User: How can a binder grip a surface that mixes greasy side chains, charges and exposed backbone, when every polar group it buries has to give up water? That is the problem at this helix-and-loop site on endodeoxyribonuclease RusA from Alphaproteobacteria. The binder is a nanobody.

Target sequence: MAASLFPFEFIVRETPRSVQASSKSLQRWKERLREAAKRRVEELVEQSWLDQRPLALTIYYFPSAPMDGDVDNIIKPILDALVAVVYPDDRLIERVVAQKFEPALEWSFSQPSEMLEAALMTTDDVVYVRVDDDLAWRRI

Starting nanobody: QLQLVESGGGLVQAGGSMRLSCAASGSIIGYIMGWHRQAPGKQRELVAAILIGYTEYDDSVKGRFTISRDNTKNTVYLQMNSLKVEDTAVYYCARTFPRVNLPDYWGQGTQVTVSS

Modelled complex:
């Protein structure tokens, strides 16, 4: 394998659904997440094979207005959607970071990736997702 | 209070090149910097924008204009090549917080006139 899948990043320009959403709405959201992630996998590697490596998940949500609901409620749908796309089992995820960035607040990123810059350049609701395999999260 | 001062405008023949500069009186790190232009009788329009290295351009200037920034000098540049008469406008530098629709600071503008 010539290229590494990790760090794995993608964005979805859509309002994330909470675990409390209707089954139909939640399933549709998970399908959109899977489609975005699969497209990104295809851009990075010719063929991918999922293995048992430890991982960390980062979720940044940039709402266009103050968020309805709580930031923790968007974690599980995103974590579940990536099973069989980025990792074989969500048990491999050792750390999850979820953070919202509402438009009325002042915040900054010192060294955003190119993918994160793309999210920062939009004004629609956007969810940024990153998966890391470098074990950096184990140094506390 | 941030001030943005544009320079480098003037008269140029069609097909020529020109470089605009925008000097900021303070830090622009973390902000989207943009060039807008306003032709007589028209609305002000975004021409180019840059965050750190990520750039966006209006379709009418792609391949001809390049935005860049030098954070050590708090300066933003617009390199304009293959200029056309329709590029004639007042060019404004603007600063926008990420994810926000409207700039929070504008420069005074610099006139660019492209003669045939």
């Amino acid at each position: 394998m010539a290229a590494s899948l990790f760090p794995f990043e993608f964005i979805v320009r859509e309002t994330p659904r909470s675990v409390q959403a209707s089954s139909k709405s939640l399933q549709r959201w998970k399908e959109r997440l899977r489609e975005a992630a699969k497209r990104r996998v295809e851009e990075l590697v010719e063929q991918s094979w999922l293995d048992q490596r430890p991982l960390a998940l980062t979720i940044y949500y940039f709402p266009s207005a103050p968020m309805d609901g709580d930031v923790d409620n968007i974690i599980k749908p995103i974590l579940d959607a990536l099973v069989a796309v980025v990792y074989p089992d969500d048990r491999l995820i050792e750390r999850v970071v979820a953070q919202k960035f509402e438009p009325a607040l002042e915040w900054s990123f010192s060294q955003p990736s190119e993918m994160l810059e793309a999210a920062l350049m939009t004004t629609d609701d956007v969810v940024y997702v990153r998966v890391d395999d470098d074990l950096a999260w184990r140094r506390i | 209070q941030l001030q943005l001062v544009e320079s480098g405008g003037g008269l140029v023949q069609a097909g020529g090149s020109m470089r605009l500069s925008c000097a900021a009186s303070g830090s622009i790190i973390g902000y989207i910097m943009g060039w807008h232009r306003q032709a007589p009788g028209k609305q002000r329009e975004l021409v180019a924008a840059i965050l750190i290295g990520y750039t966006e351009y209006d379709d009418s200037v792609k391949g001809r204009f390049t935005i860049s920034r030098d954070n050590t000098k708090n300066t933003v540049y617009l390199q304009m090549n293959s200029l056309k008469v329709e590029d004639t406008a007042v060019y404004y530098c603007a600063r926008t917080f990420p994810r926000v629709n409207l700039p929070d600071y504008w420069g005074q503008g610099t006139q660019v006139t492209v003669s045939s």

Advisor: It has to match the shape while offering those polar groups new partners. Every structure and change in binding described here is predicted, not measured. Numbering is sequential along each chain, with no antibody scheme.

User: The first step mutates arginine 99 to isoleucine in the binder's CDR3 loop. Arg99 hydrogen-bonds to the backbone of target Phe62, Ala119, Leu120, Thr122 and Asp124, and lies against Phe62, Trp107, Leu120, Thr122 and Thr123. Rate this as a modification to binding.

Advisor: Very harmful, most likely, and no reliable pose is predicted. Isoleucine's side chain cannot donate hydrogen bonds, which probably leaves backbone carbonyls without a partner. The start remains the running best.

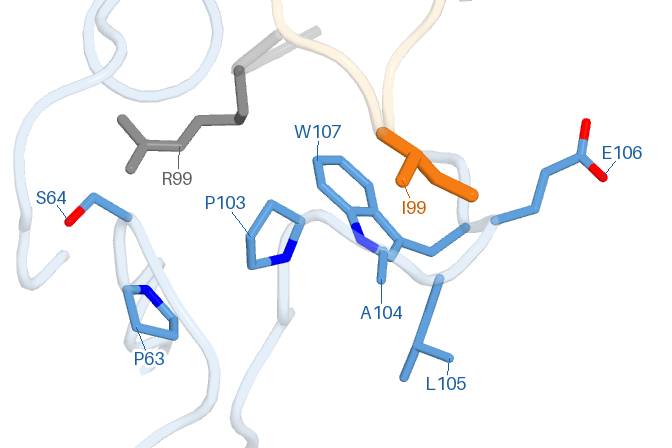
Arginine 99 to isoleucine is laid onto the earlier pose, with the old side chain gray, the new one orange and target residues, including Pro63 and Trp107, blue. Dashes in these pictures mark polar contacts in a single prediction; a bond that most other predictions lack is treated as absent in the text.

User: In CDR2, binder Leu51 rests against target Glu117 and Leu120. Is leucine 51 to glycine an upgrade or a downgrade?

Advisor: Neither; a sideways move in the prediction. Gly51 has no consistent contact and the binder sits differently, which may offset the loss. The running best keeps leucine.

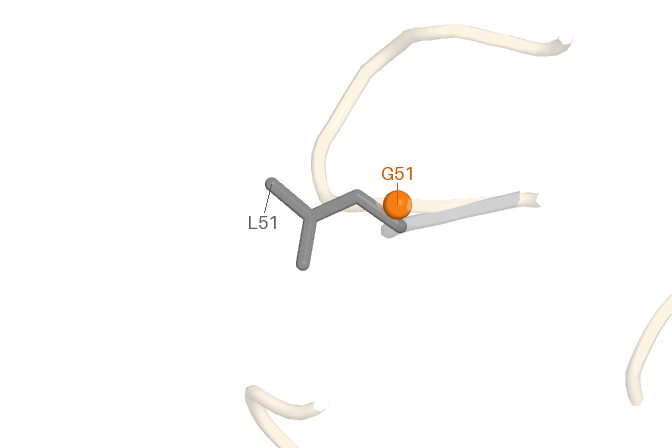
Leucine 51 to glycine is shown with the old binder laid onto the variant's pose.

User: Binder Tyr54 covers target Glu117, Ala118 and Met121, with a backbone hydrogen bond to Glu117, while Arg99 bonds to the target's backbone. Can tyrosine 54 to tryptophan plus arginine 99 to phenylalanine be regarded as beneficial?

Advisor: No, the pair is predicted to be severely detrimental and is dropped. No dependable pose emerges. Losing arginine's hydrogen bonds could be enough, so tryptophan's own effect is unknown.

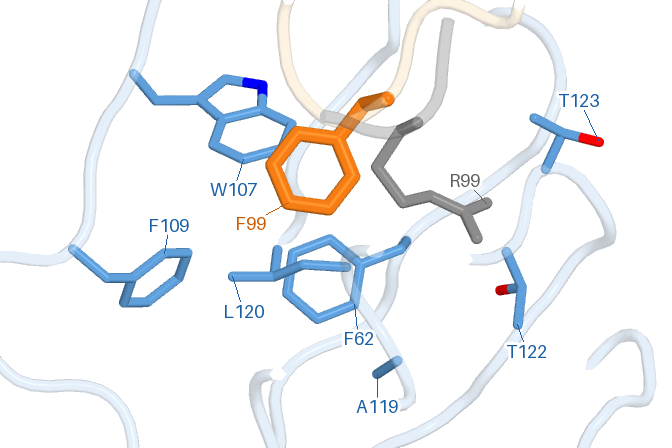
Arginine 99 to phenylalanine is laid onto the earlier pose near target Phe62, Trp107 and Leu120.

User: Is arginine 99 to valine, replacing that same partner of the target's backbone, harmful or helpful?

Advisor: Harmful, apparently, by a large computed margin, so Arg99 stays. The binder cannot be placed with confidence. Like isoleucine, valine presumably lacks both the reach and the donors this spot needs.

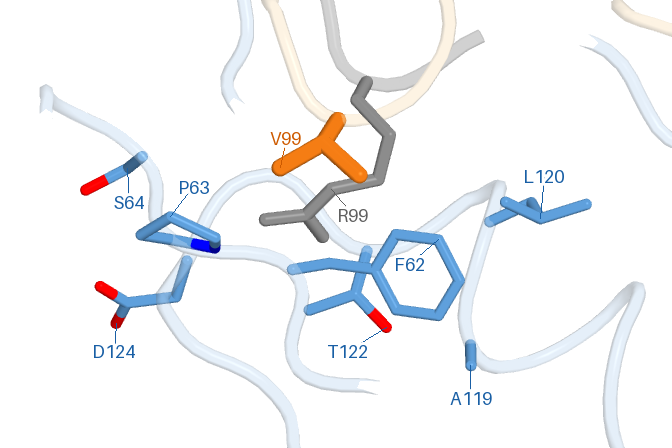
Arginine 99 to valine is shown with target Phe62, Ala119, Thr122 and Asp124.

User: Binder Ile52 touches target Pro112 and Glu117, Tyr54 lies along the helix, and both form backbone hydrogen bonds with Glu117. Rate isoleucine 52 to leucine with tyrosine 54 to phenylalanine.

Advisor: Harmful, most likely: predicted binding falls, and neither is kept. The pose is uncertain, so contacts cannot tell us whether the altered branching or the missing hydroxyl matters.

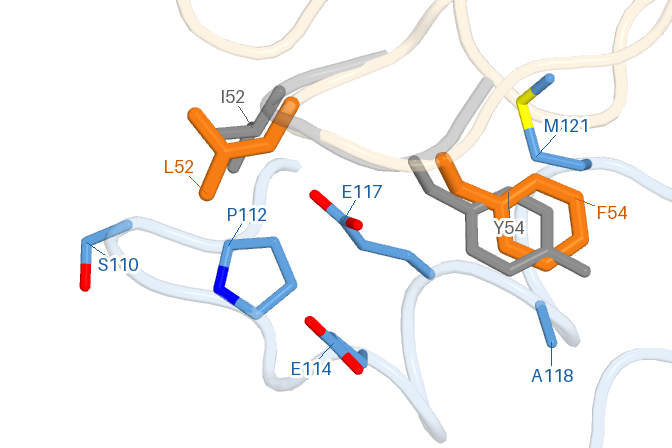
Isoleucine 52 to leucine and tyrosine 54 to phenylalanine appear with target Pro112, Glu117 and Met121.

User: Binder Val100 only grazes target Thr123. Is valine 100 to lysine an upgrade or a downgrade?

Advisor: A predicted upgrade, and the new running best. Lys100 hydrogen-bonds to the backbone of target Pro103. Its long, amine-tipped side chain seems to reach a carbonyl that valine cannot use.

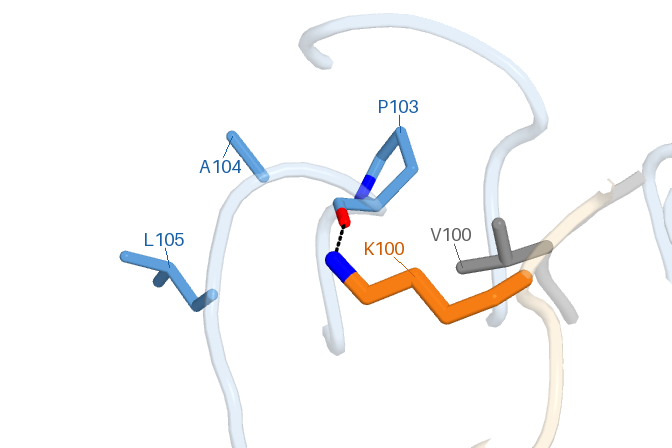
Valine 100 to lysine is shown with target Pro103, Ala104 and Leu105.

User: Binder Ile52 still contacts target Pro112 and Glu117. Can isoleucine 52 to glycine be regarded as beneficial for engaging the target?

Advisor: Yes, it is modelled as beneficial and joins Lys100 in the running best. Gly52 merely brushes Glu117, but binder Glu56 gains a salt bridge with target Arg13. A smaller, more flexible residue may let CDR2 settle more favorably.

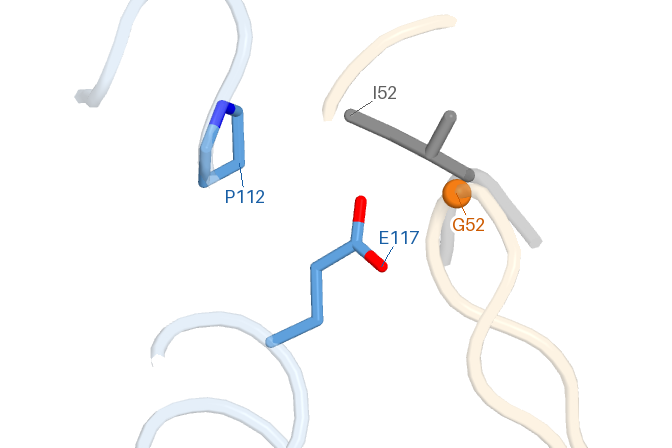
Isoleucine 52 to glycine is shown with target Pro112 and Glu117.

User: Besides pairing with Arg13, binder Glu56 leans on target Met121. Is glutamate 56 to asparagine harmful or helpful?

Advisor: Harmful, according to the prediction, so Glu56 stays. Asn56 holds no lasting contact, probably because it is uncharged and too short to maintain either interaction.

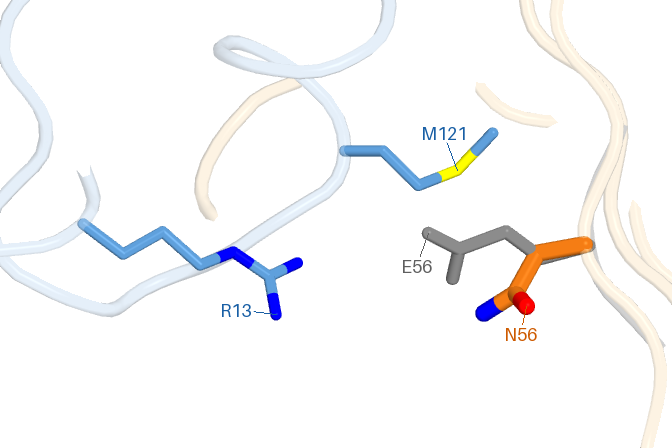
Glutamate 56 to asparagine is shown with target Arg13 and Met121.

User: Binder Ile50 makes only glancing contact with target Met121. Rate isoleucine 50 to tyrosine.

Advisor: Very harmful to predicted binding, and not adopted. There is no trustworthy pose to explain why, though a bulky ring might distort the base of CDR2.

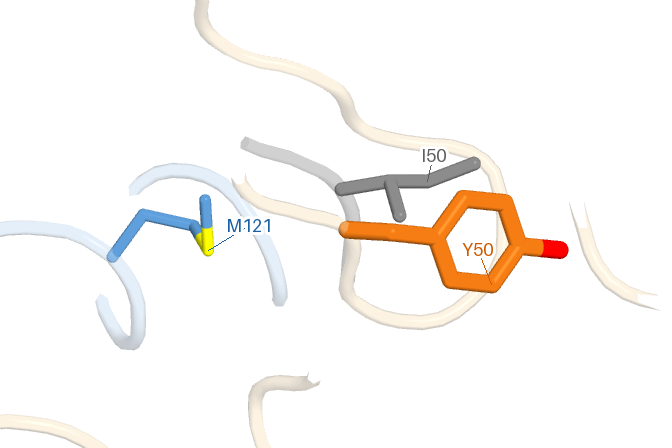
Isoleucine 50 to tyrosine is shown with target Met121.

User: Binder Ala49 sits against target Met121, and Gly53 has a backbone hydrogen bond to Glu117. Is alanine 49 to valine with glycine 53 to arginine an upgrade or a downgrade?

Advisor: A computed downgrade, leaving the running best unchanged. Both old contacts survive, Arg53 hydrogen-bonds to the backbone of target Pro112, and both Arg53 and Tyr54 meet target Glu114. These added contacts do not explain the decline.

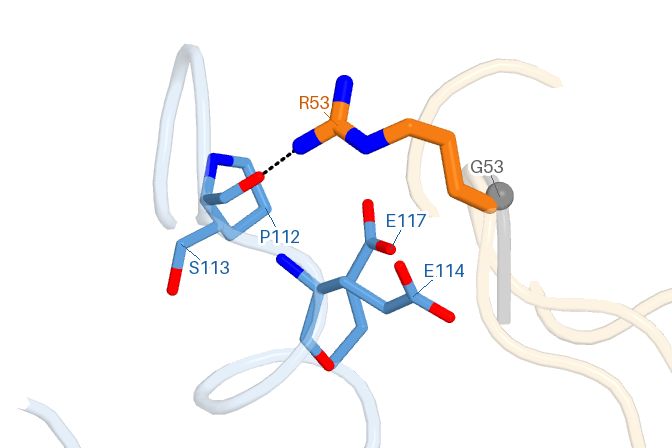
Glycine 53 to arginine is shown with target Pro112, Glu114 and Glu117.

User: Binder Gly52 skims target Glu117, while Tyr54 covers Glu117, Ala118 and Met121. Can glycine 52 to isoleucine with tyrosine 54 to isoleucine be regarded as beneficial?

Advisor: No, this step is predicted to be strongly detrimental and is discarded. Ile52 regains Pro112 and its backbone bond to Glu117, Ile54 keeps the helix contacts and adds Glu114, and binder Phe97 meets target Trp107. However, Glu56 loses its salt bridge to Arg13. That may contribute, but neither mutation can be blamed alone.

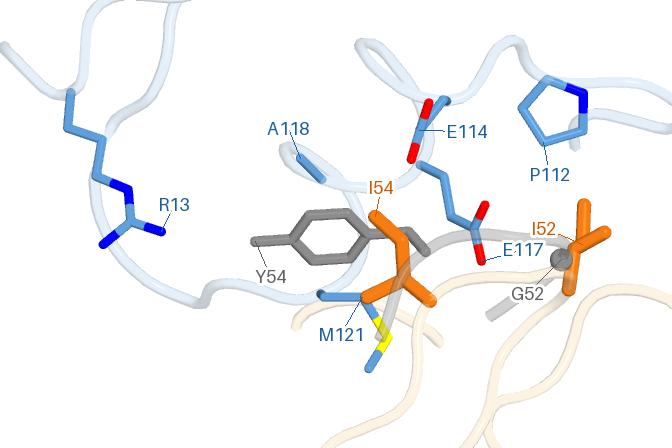
Glycine 52 to isoleucine and tyrosine 54 to isoleucine appear with target Arg13, Pro112, Glu117 and Met121.

User: Binder Ile32, in CDR1, and Glu56 both touch target Met121, and Glu56 pairs with Arg13. Is isoleucine 32 to methionine with glutamate 56 to phenylalanine harmful or helpful?

Advisor: Very harmful, apparently, with no convincing pose predicted, so neither carries forward. Phenylalanine removes the charge, as asparagine does, and either new residue might crowd Met121.

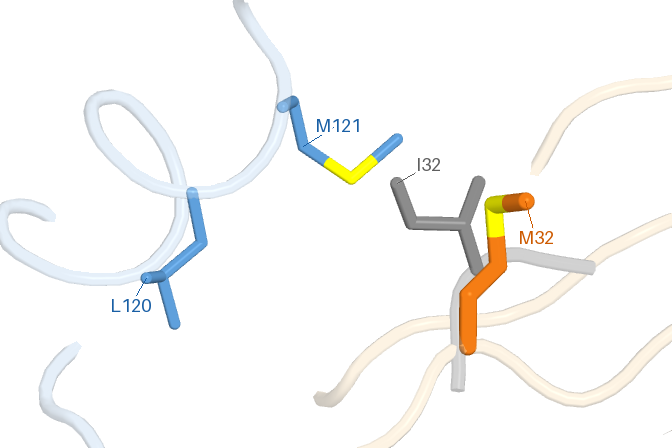
Isoleucine 32 to methionine is shown with target Leu120 and Met121.

User: In the running best, binder Phe97 has no stable target contact, and Asn101 rests on target Thr123. Rate phenylalanine 97 to lysine with asparagine 101 to proline.

Advisor: Beneficial, most likely: predicted binding improves, and both enter the running best. Lys97 finds no regular partner and Pro101 still rests on Thr123, so contacts do not explain the gain. Proline may stiffen CDR3, or lysine may suit the acidic surroundings.

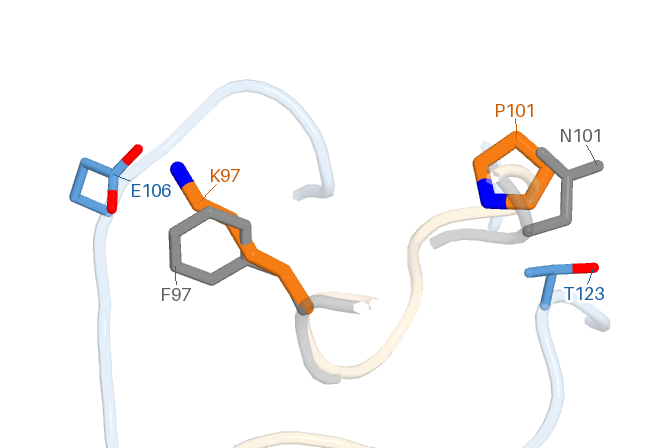
Phenylalanine 97 to lysine and asparagine 101 to proline appear with target Glu106 and Thr123.

User: Binder Arg99 retains its hydrogen-bond network, and Lys100 bonds to target Pro103. Is arginine 99 to phenylalanine with lysine 100 to histidine an upgrade or a downgrade?

Advisor: A steep predicted downgrade, so both are set aside. As with every other replacement of Arg99, no reliable pose forms, suggesting that a ring cannot stand in for its donors. Histidine's share is unresolved.

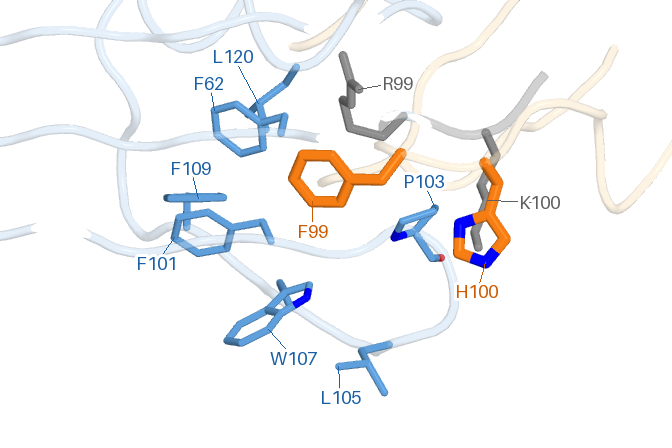
Arginine 99 to phenylalanine and lysine 100 to histidine appear with target Phe62, Pro103 and Trp107.

User: Binder Lys97 lacks a steady partner, whereas Lys100 reaches the backbone of target Pro103. Can lysine 97 to phenylalanine with lysine 100 to alanine be regarded as beneficial?

Advisor: No, it is expected to be detrimental, and both lysines stay. Phe97 just brushes target Trp107, and Ala100 hardly reaches Thr123. The lost hydrogen bond or the reduced positive charge could be responsible.

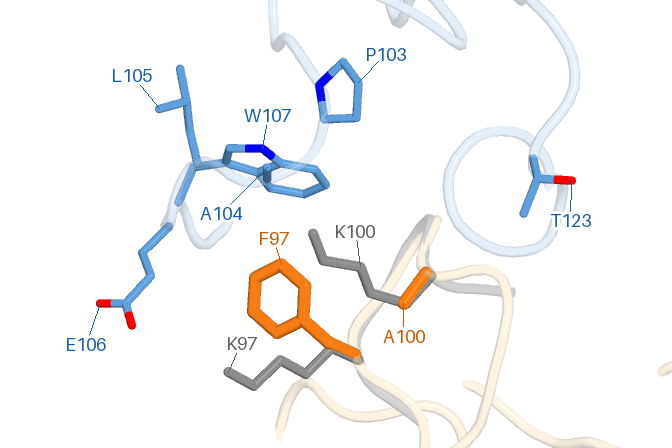
Lysine 97 to phenylalanine and lysine 100 to alanine appear with target Pro103, Trp107 and Thr123.

User: Binder Leu51 lies against target Glu117 and Leu120, and Gly52 lightly touches Glu117. Is leucine 51 to glycine with glycine 52 to threonine harmful or helpful?

Advisor: Harmful, apparently, with a large predicted loss, so the running best stands. The pose is unresolved. Threonine may restrict the loop, but Gly51 is neutral only in the starting design as far as we know, so either mutation could matter.

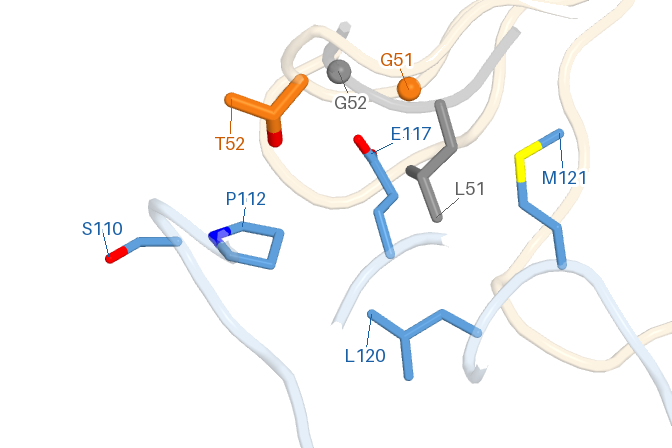
Leucine 51 to glycine and glycine 52 to threonine appear with target Pro112, Glu117 and Leu120.

User: Which design is best overall?

Advisor: The one carrying Gly52, Lys97, Lys100 and Pro101. It is predicted to bind far better than the start, with a confidently modelled interface.

Its sequence: QLQLVESGGGLVQAGGSMRLSCAASGSIIGYIMGWHRQAPGKQRELVAAILGGYTEYDDSVKGRFTISRDNTKNTVYLQMNSLKVEDTAVYYCARTKPRKPLPDYWGQGTQVTVSS

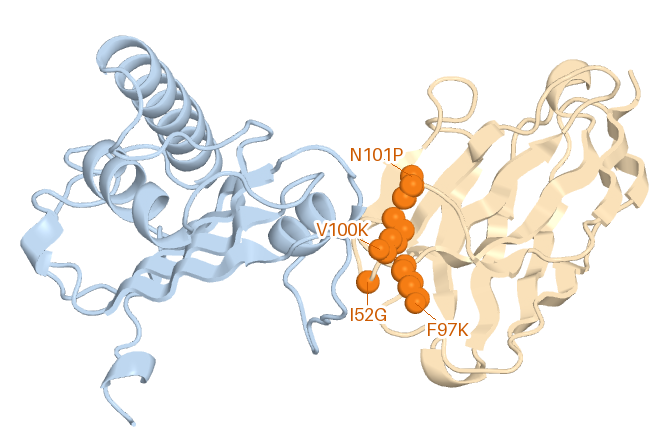
The whole final complex shows the target pale blue, the binder pale orange and side chains that differ from the start as orange spheres.

User: What does this target want from a binder?

Advisor: Above all, the predictions favor arginine at binder position 99, lying against target Phe62, Trp107 and Leu120 while hydrogen-bonding to the surrounding backbone. Beside it they favor a long donor, Lys100, reaching target Pro103. Binder Pro98 and Pro101 rest on Leu120 and Thr123, although Pro101 is supported only jointly with Lys97.

Along the target helix, the favored design surrounds Met121 with binder Ile32, Ala49, Tyr54 and Glu56, and holds Glu117 through backbone hydrogen bonds from Gly53 and Tyr54, with Leu51 alongside. Glycine is preferred at 52 and glutamate at 56, though the salt bridge to target Arg13 is not seen in the final model.

The predictions argue against hydrophobic replacements at 99, tyrosine at 50 and removing the acid at 56. They also caution against judging by contacts alone, since CDR2 can touch more of the target and still fare worse.